# Shaping a minibinder against Hsp20

The surface our binder covers is a short helix and a few strands of the heat shock protein Hsp20 from Nitrososphaerota, where hydrophobic side chains sit among acidic and basic ones. Everything we say about binding is estimated from modeled structures, and none of it has been tested by experiment.

Here is the target: MTKDQKPQFKAREAEAKNWVYDLIKGDNQFVFVAEVPGPDDKIMVRLIDGILYVRGSGGFSKEVIIEGSNEMQISDFKYRNGVLTLKIN

And here is the starting design, a 94-residue minibinder: MSKELRRAKRIRNALINHLDGDNAVRQIYKAAGWVNPGLYDENPGEYLYEGAAEILKEDAGIDVDPDDEDAIIAAAKEWLAQTLALIKKLEAQQ

Folding the sequences together gives this model.
Amino acid sequence: MTKDQKPQFKAREAEAKNWVYDLIKGDNQFVFVAEVPGPDDKIMVRLIDGILYVRGSGGFSKEVIIEGSNEMQISDFKYRNGVLTLKIN
Amino acid sequence: MSKELRRAKRIRNALINHLDGDNAVRQIYKAAGWVNPGLYDENPGEYLYEGAAEILKEDAGIDVDPDDEDAIIAAAKEWLAQTLALIKKLEAQQ
Repeated sequence: MTKDQKPQFKAREAEAKNWVYDLIKGDNQFVFVAEVPGPDDKIMVRLIDGILYVRGSGGFSKEVIIEGSNEMQISDFKYRNGVLTLKIN
Repeated sequence: MSKELRRAKRIRNALINHLDGDNAVRQIYKAAGWVNPGLYDENPGEYLYEGAAEILKEDAGIDVDPDDEDAIIAAAKEWLAQTLALIKKLEAQQ
């Protein structure tokens, strides 16, 4: 195994295993739903080249590949009861 | 146009105007493509300034004190200068 792979990859894999999201594909749009640690003013999201980046409190950081979203934008952001909902179109 | 050039032009468009007061914070988020619900409140909170400083470090390589609004504005202008130079370089490669 490579000796240059320090704890960084281990931390990311652990976070991916414990994170569940739902991606609902509609006609020329997506709805993304996930639990993200808040409060809402500590949540940041961006969509670049088909990759959705989601940051929350406590160092929460996740990346989601959304095929077909390359030319889309995040058009709505809602957060309630620990659940983030994004519209992408 | 290449994805890199398109992204650089979006950064330029976000930073070329409106770098005064609280608007500089909004433009920094826009340049990076980050969305946060507080960006459009009349009085952006202290947390948004901290996020702007983080964006400047991550995306532009510029360290600033989030409590220093003038430094944040100057860093956004420096990021614009970096971006304009990058656009010139990328267009010369076509």

At the outset, the binder's loop from Trp34 to Pro37 lies along the target strand carrying Met44, Val45 and Arg46. The binder's third helix reaches from the target's Asp41 and Lys42 across to Arg55. Each round makes changes to the best design so far.

## Arg6→Asn + Ala32→Ile + Asp59→Tyr

With Arg6→Asn + Ala32→Ile + Asp59→Tyr, the binder ends up with far worse predicted binding, and we keep the starting design. No reliable pose emerges, so we can only consider the old contacts. Arg6, in the first helix, grazes the target's Glu71. Ala32, in the second, makes a backbone hydrogen bond to the target's Arg46, which also forms a salt bridge with Asp59. Two changes thus disturb the surroundings of one arginine, but we cannot divide the blame.

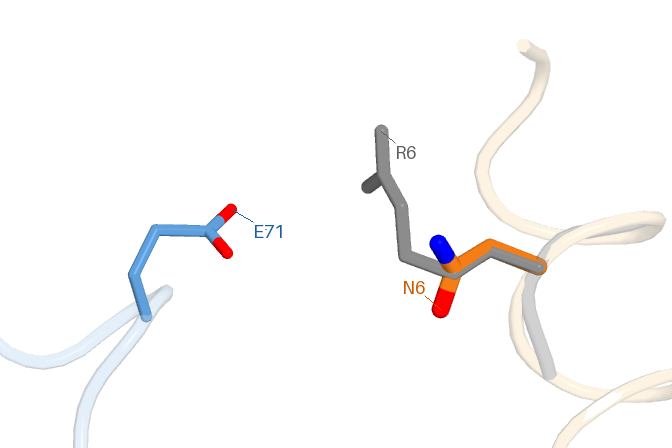
Arg6→Asn is laid onto the earlier design's pose near the target's Glu71, with the old side chain gray, the new one orange and target residues blue. Dashes in these pictures mark polar contacts in a single prediction; only those that persist from model to model count as bonds in the text.

## Arg6→Gly + Val35→Tyr + Pro37→Ala

Relative to the starting design, Arg6→Gly + Val35→Tyr + Pro37→Ala makes a better predicted binder, and we carry all three forward. Gly6 has no lasting contact with the target, and Ala37 touches the target's Asp40 and Phe77 as proline did. Tyr35 keeps valine's backbone hydrogen bond with the target's Val45 and adds packing against Val45 and Phe77. That is a plausible source of the gain, though this round alone cannot show it.

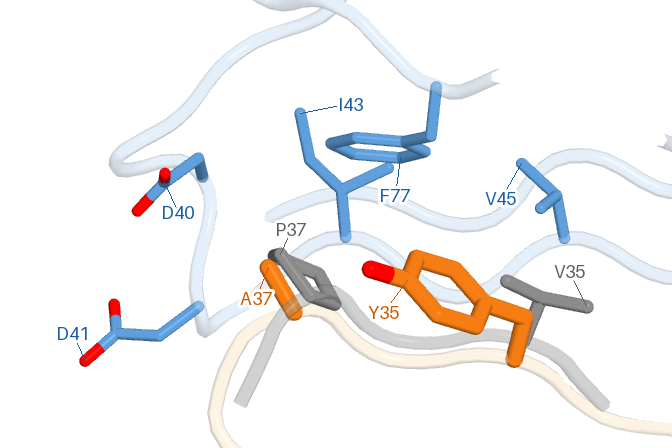
Val35→Tyr and Pro37→Ala are shown with the target's Asp40, Val45 and Phe77.

## Asn36→Asp + Ala37→Asn + Tyr47→Arg

Were the binder to take on Asn36→Asp + Ala37→Asn + Tyr47→Arg, the predicted result would be a large loss of binding, so we leave them behind. The model finds no convincing placement. Beforehand, Asn36 hydrogen-bonds to the target's backbone at Asp41 and Ile43, Ala37 touches Asp40 and Phe77, and Tyr47 rests against Asp41. Aspartate lacks asparagine's side-chain hydrogen-bond donor and brings negative charge to an acidic patch. It is a suspect, but so are its companions.

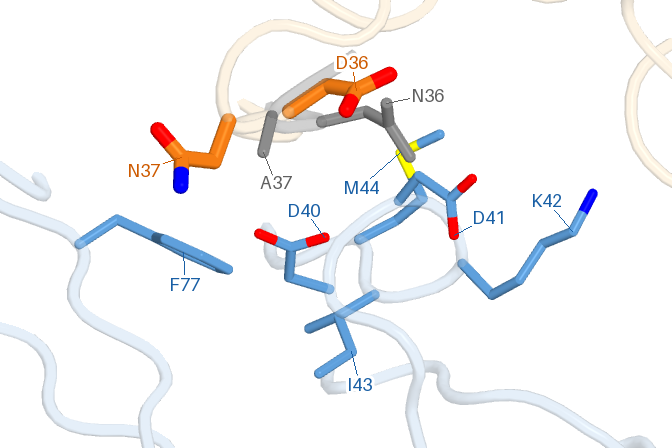
Asn36→Asp and Ala37→Asn appear beside the target's Asp40, Asp41, Ile43 and Phe77.

## Ala37→Pro

As for Ala37→Pro, the binder ends up binding better in the prediction, and the original proline returns to stay. It touches the target's Phe77 but, unlike alanine, not Asp40. Asn36 switches a backbone partner from the target's Asp41 to Asp40, and Tyr47 reaches the target's Pro39. The target's Arg46 loses both its salt bridge with Asp59 and its like-charged neighbor, Arg7. Perhaps proline stiffens the loop in a useful shape, and the earlier gain came despite the alanine.

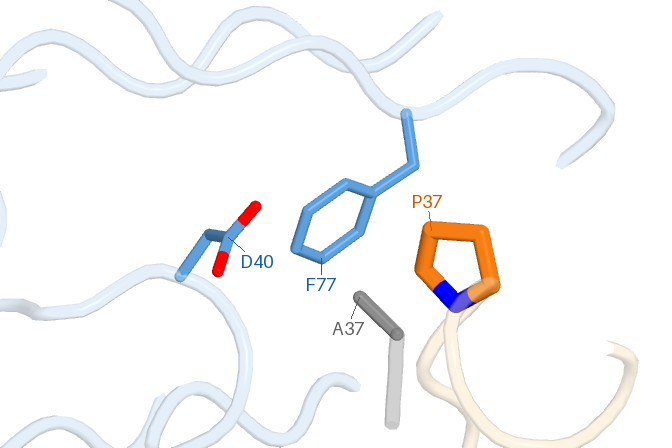
Ala37→Pro is shown with the target's Asp40 and Phe77.

## Gly51→Asn

Relative to the best design so far, Gly51→Asn gives a better predicted binder, and we adopt it. Glycine, in the third helix, only brushes the target's Met44. Asparagine lies against that methionine and hydrogen-bonds to the backbone of the target's Lys42, while the binder's Glu50 gains a salt bridge with the same lysine. A modest polar side chain seems to fill a gap and satisfy a backbone group at once.

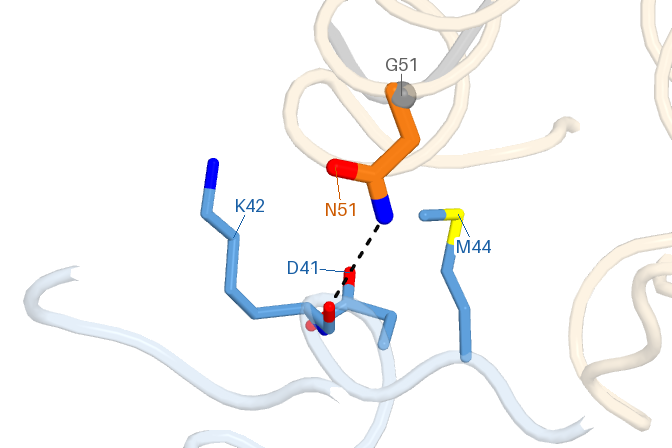
Gly51→Asn is shown with the target's Asp41, Lys42 and Met44.

## Tyr35→Val

Were the binder to take on Tyr35→Val, we would expect a loss of binding, so tyrosine stays. The loop's backbone hydrogen bond with the target's Val45 survives, but the packing against Val45 and Phe77 goes. Now the position is isolated, and we can infer that the ring contributes by covering hydrophobic surface beyond valine's reach.

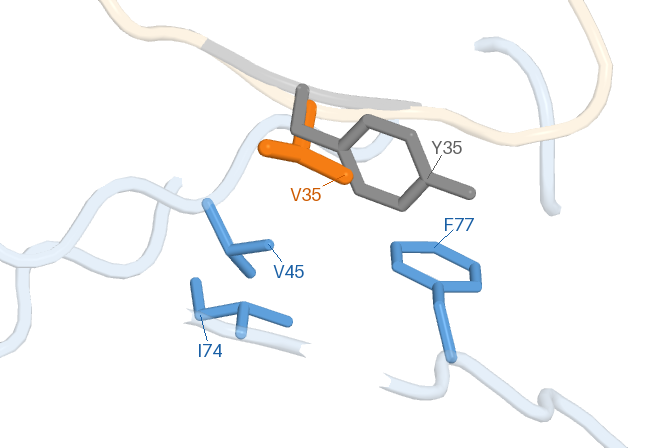
Tyr35→Val is shown with the target's Val45, Ile74 and Phe77.

## Tyr35→Phe

As for Tyr35→Phe, the binder is predicted to bind about as well as before, and we stay with tyrosine. Phenylalanine preserves the backbone hydrogen bond and the packing against the target's Val45 and Phe77. The ring appears to do the work, with little help from the hydroxyl.

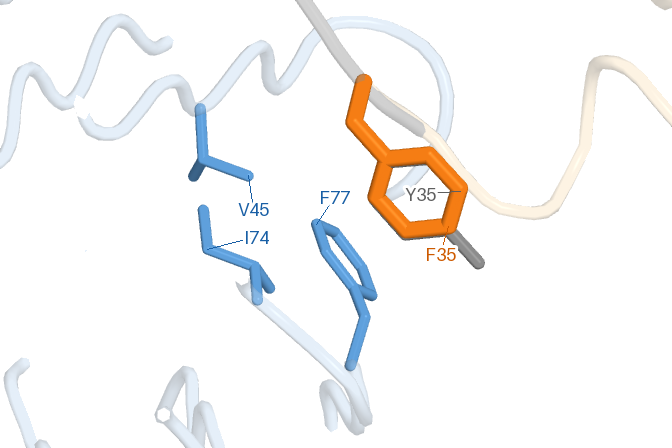
Tyr35→Phe is shown with the target's Val45, Ile74 and Phe77.

## Tyr47→Glu

Relative to the best design so far, Tyr47→Glu makes a roughly equivalent binder in the model, and we do not adopt it. From the third helix, glutamate lies against the target's Pro39, Asp41 and Lys42, just as tyrosine does. An aromatic ring seems unnecessary here, perhaps because the carbon portion of either side chain supplies enough contact.

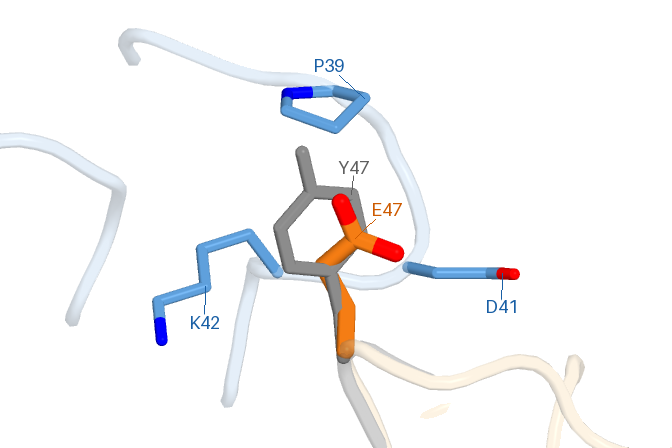
Tyr47→Glu is shown with the target's Pro39, Asp41 and Lys42.

## Trp34→Tyr + Asn51→Trp + Glu54→Trp

Were the binder to take on Trp34→Tyr + Asn51→Trp + Glu54→Trp, predicted binding would fall sharply, so we discard the set. Tyr34 retains tryptophan's neighbors and adds hydrogen bonds to the target's Arg46 and Arg55. Both new tryptophans settle against the target's Met44 and Arg55, and Glu58 and Asp59 pair with Arg46.

But the pose shifts. The target's Lys42 loses its hydrogen bond from position 51 and its salt bridges with positions 50 and 54, while Tyr47 leaves the target's Pro39 and Leu48 leaves Asp41. The added bulk may be levering the third helix away, although no change is isolated.

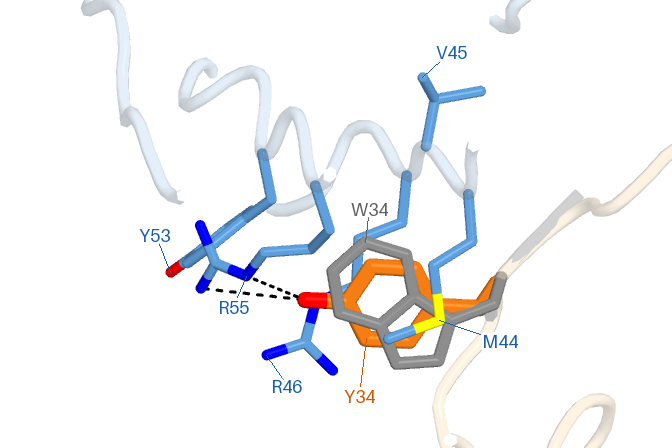
Trp34→Tyr is shown among the target's Met44, Val45, Arg46, Tyr53 and Arg55.

## Lys3→Gln + Tyr29→Met + Gly33→Lys

With Lys3→Gln + Tyr29→Met + Gly33→Lys, the binder ends up far worse in predicted binding, and none is kept. Position 3, in the first helix, gives up a salt bridge with the target's Asp49. Met29 still touches the target's Met44, as tyrosine did. In the loop, where glycine skimmed the target's Val45 and Arg46, Lys33 hydrogen-bonds to the backbone of Leu47. Despite some new contacts elsewhere, Glu50 and Asn51 lose their bonds to the target's Lys42, and Leu48 leaves Asp41. Which change causes this is unresolved.

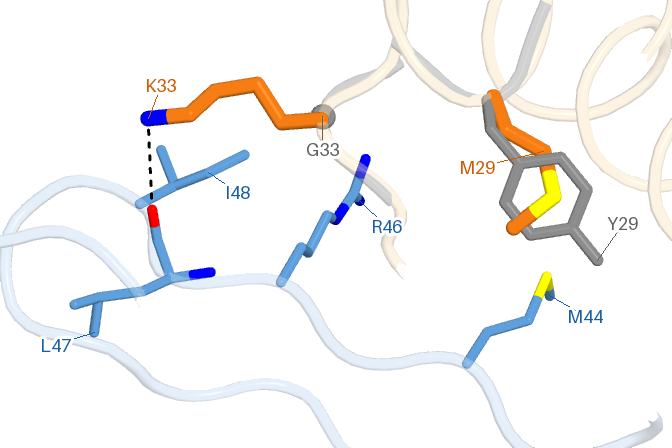
Gly33→Lys and Tyr29→Met appear with the target's Met44, Arg46, Leu47 and Ile48.

## Ala32→Leu + Asn51→Leu + Glu58→Ala

Relative to the best design so far, Ala32→Leu + Asn51→Leu + Glu58→Ala makes a much poorer predicted binder, and we set it aside. There is no trustworthy pose to inspect. Leucine cannot make Asn51's side-chain hydrogen bond to the target's Lys42, and alanine cannot make Glu58's salt bridge with the target's Arg55. We have also enlarged position 32 again, beside the target's Arg46. Any of these could matter.

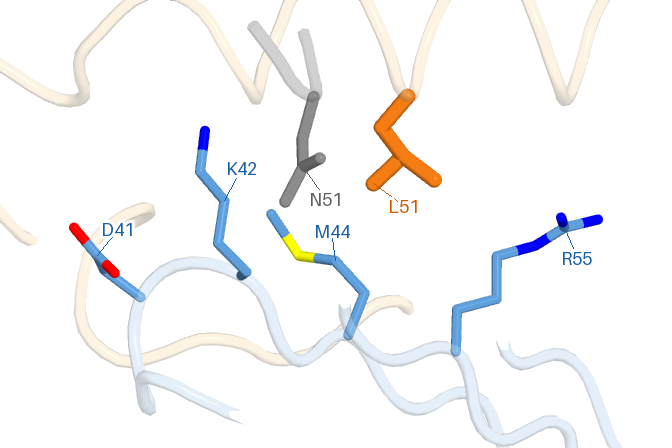
Asn51→Leu is shown with the target's Asp41, Lys42, Met44 and Arg55.

## Trp34→Phe

Were the binder to take on Trp34→Phe, the computed result would be a large loss of binding, so tryptophan stays. Phenylalanine still meets the target's Met44, Val45, Arg46 and Arg55 but no longer reaches Tyr53, and a regained salt bridge between Asp59 and Arg46 does not compensate. Tryptophan's broad double ring probably fills this site better than a single ring can. The earlier tyrosine did reach Tyr53, but its companion changes keep us from judging it alone.

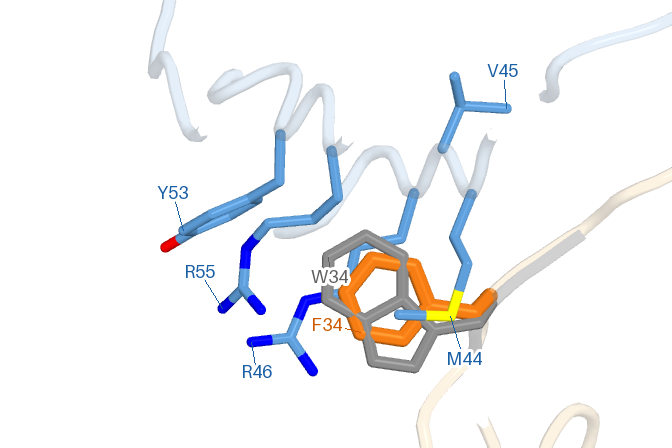
Trp34→Phe is shown among the target's Met44, Val45, Arg46, Tyr53 and Arg55.

## Tyr29→Phe + Ala32→Val + Glu58→Gln

As for Tyr29→Phe + Ala32→Val + Glu58→Gln, the binder is predicted to bind far worse, and we drop all three. The model cannot place it with confidence. Position 29, previously against the target's Met44, loses only a hydroxyl, while position 58 loses the charge that paired with the target's Arg55. Every larger residue tried at position 32 has now come with an uncertain pose. That suggests little room beside the target's Arg46, though each came with other changes.

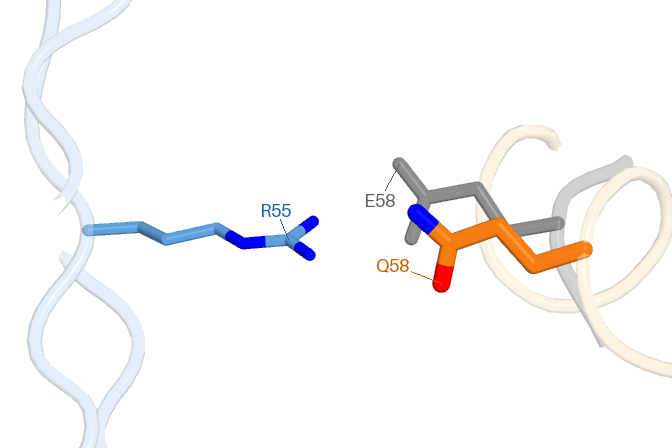
Glu58→Gln is laid onto the earlier design's pose beside the target's Arg55.

## Leu48→Ala + Glu50→Ala + Glu54→Phe

Relative to the best design so far, Leu48→Ala + Glu50→Ala + Glu54→Phe makes a poorer predicted binder, and we pass on it. These third-helix changes remove the contact with the target's Asp41 at position 48 and both glutamates' salt bridges with Lys42. Phe54 leans on the target's Met44 and Arg55 instead, and Glu58 loses its pairing with that arginine. The new packing and scattered gains elsewhere apparently do not repay those losses.

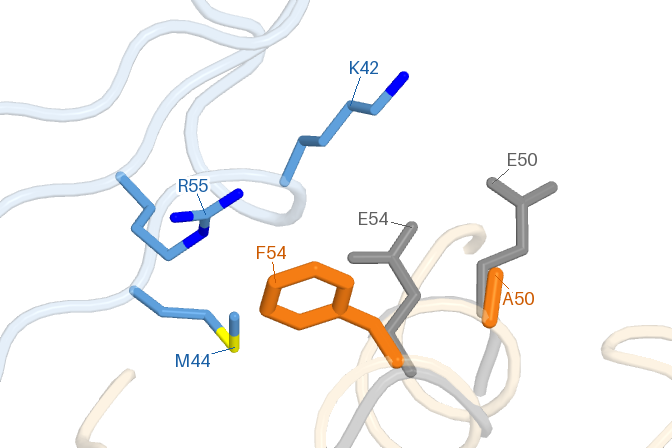
Glu54→Phe and Glu50→Ala appear with the target's Lys42, Met44 and Arg55.

## Glu54→Arg

Were the binder to take on Glu54→Arg, we would expect weaker binding, so glutamate stays. The salt bridge with the target's Lys42 disappears, as does Glu50's, and the new arginine lies against the target's Arg55, positive charge beside positive charge. Tryptophan and phenylalanine here also gave up the lysine, so the simplest inference is that this position suits an acid.

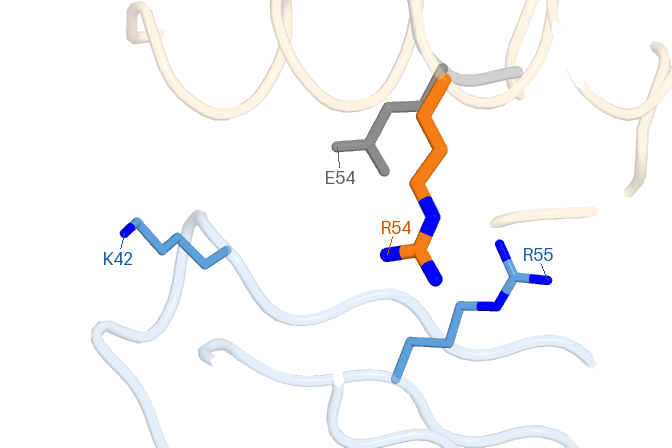
Glu54→Arg is shown with the target's Lys42 and Arg55.

## Gly45→Asn

As for Gly45→Asn, the binder ends up with about the same predicted binding, and we keep glycine. This loop position goes from grazing the target's Asp41 to lying against it with a hydrogen bond. Meanwhile, Leu48 loses contact with that aspartate, and the binder's own Asp41 comes close to it. Gains and costs may simply cancel.

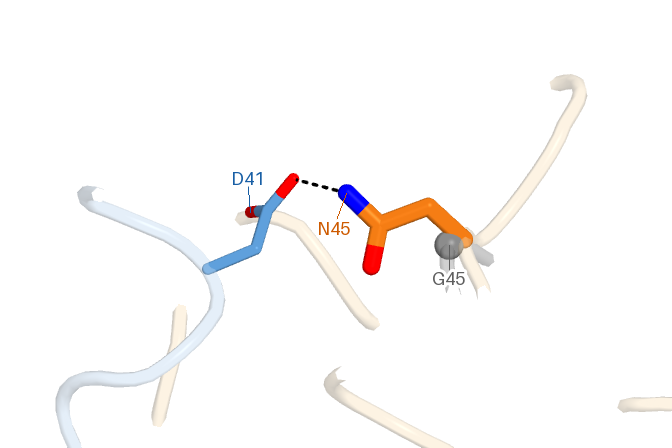
Gly45→Asn is shown with the target's Asp41.

## What this target wants

The best design overall carries Arg6→Gly + Val35→Tyr + Gly51→Asn, with Pro37 restored. It is predicted to bind far better than the start, with a confidently modeled interface.

Here is its sequence: MSKELGRAKRIRNALINHLDGDNAVRQIYKAAGWYNPGLYDENPGEYLYENAAEILKEDAGIDVDPDDEDAIIAAAKEWLAQTLALIKKLEAQQ

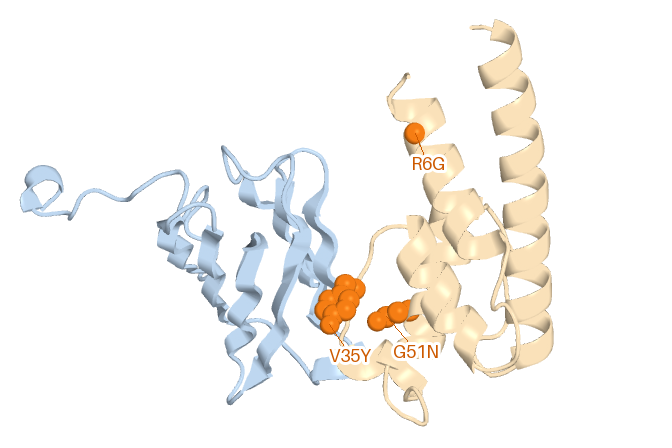
The whole final complex shows the target in pale blue, the binder in pale orange and the side chains that differ from the start as orange spheres.

The predictions favor a binder loop that pairs its backbone with the target's Val45 and covers the surface around it. That means tryptophan at position 34, spanning the target's Met44 to Arg55, tyrosine or phenylalanine at 35 against Val45 and Phe77, and proline over alanine at 37. Asn36 bonds to the target's backbone, though it is never tested alone.

Along the third helix, they favor asparagine at 51 and glutamate at 54, both engaging the target's Lys42. Glu50 joins them, Glu58 pairs with the target's Arg55, and Ile55 covers Met44 along with the second helix's Tyr29, but their separate contributions are unknown. Positions 45 and 47 each tolerate at least one substitute.

The predictions argue against smaller side chains at 34 or 35 and a positive charge at 54. More tentatively, they warn against enlarging Ala32 or trading the polar contacts around the target's Lys42 for hydrophobic bulk.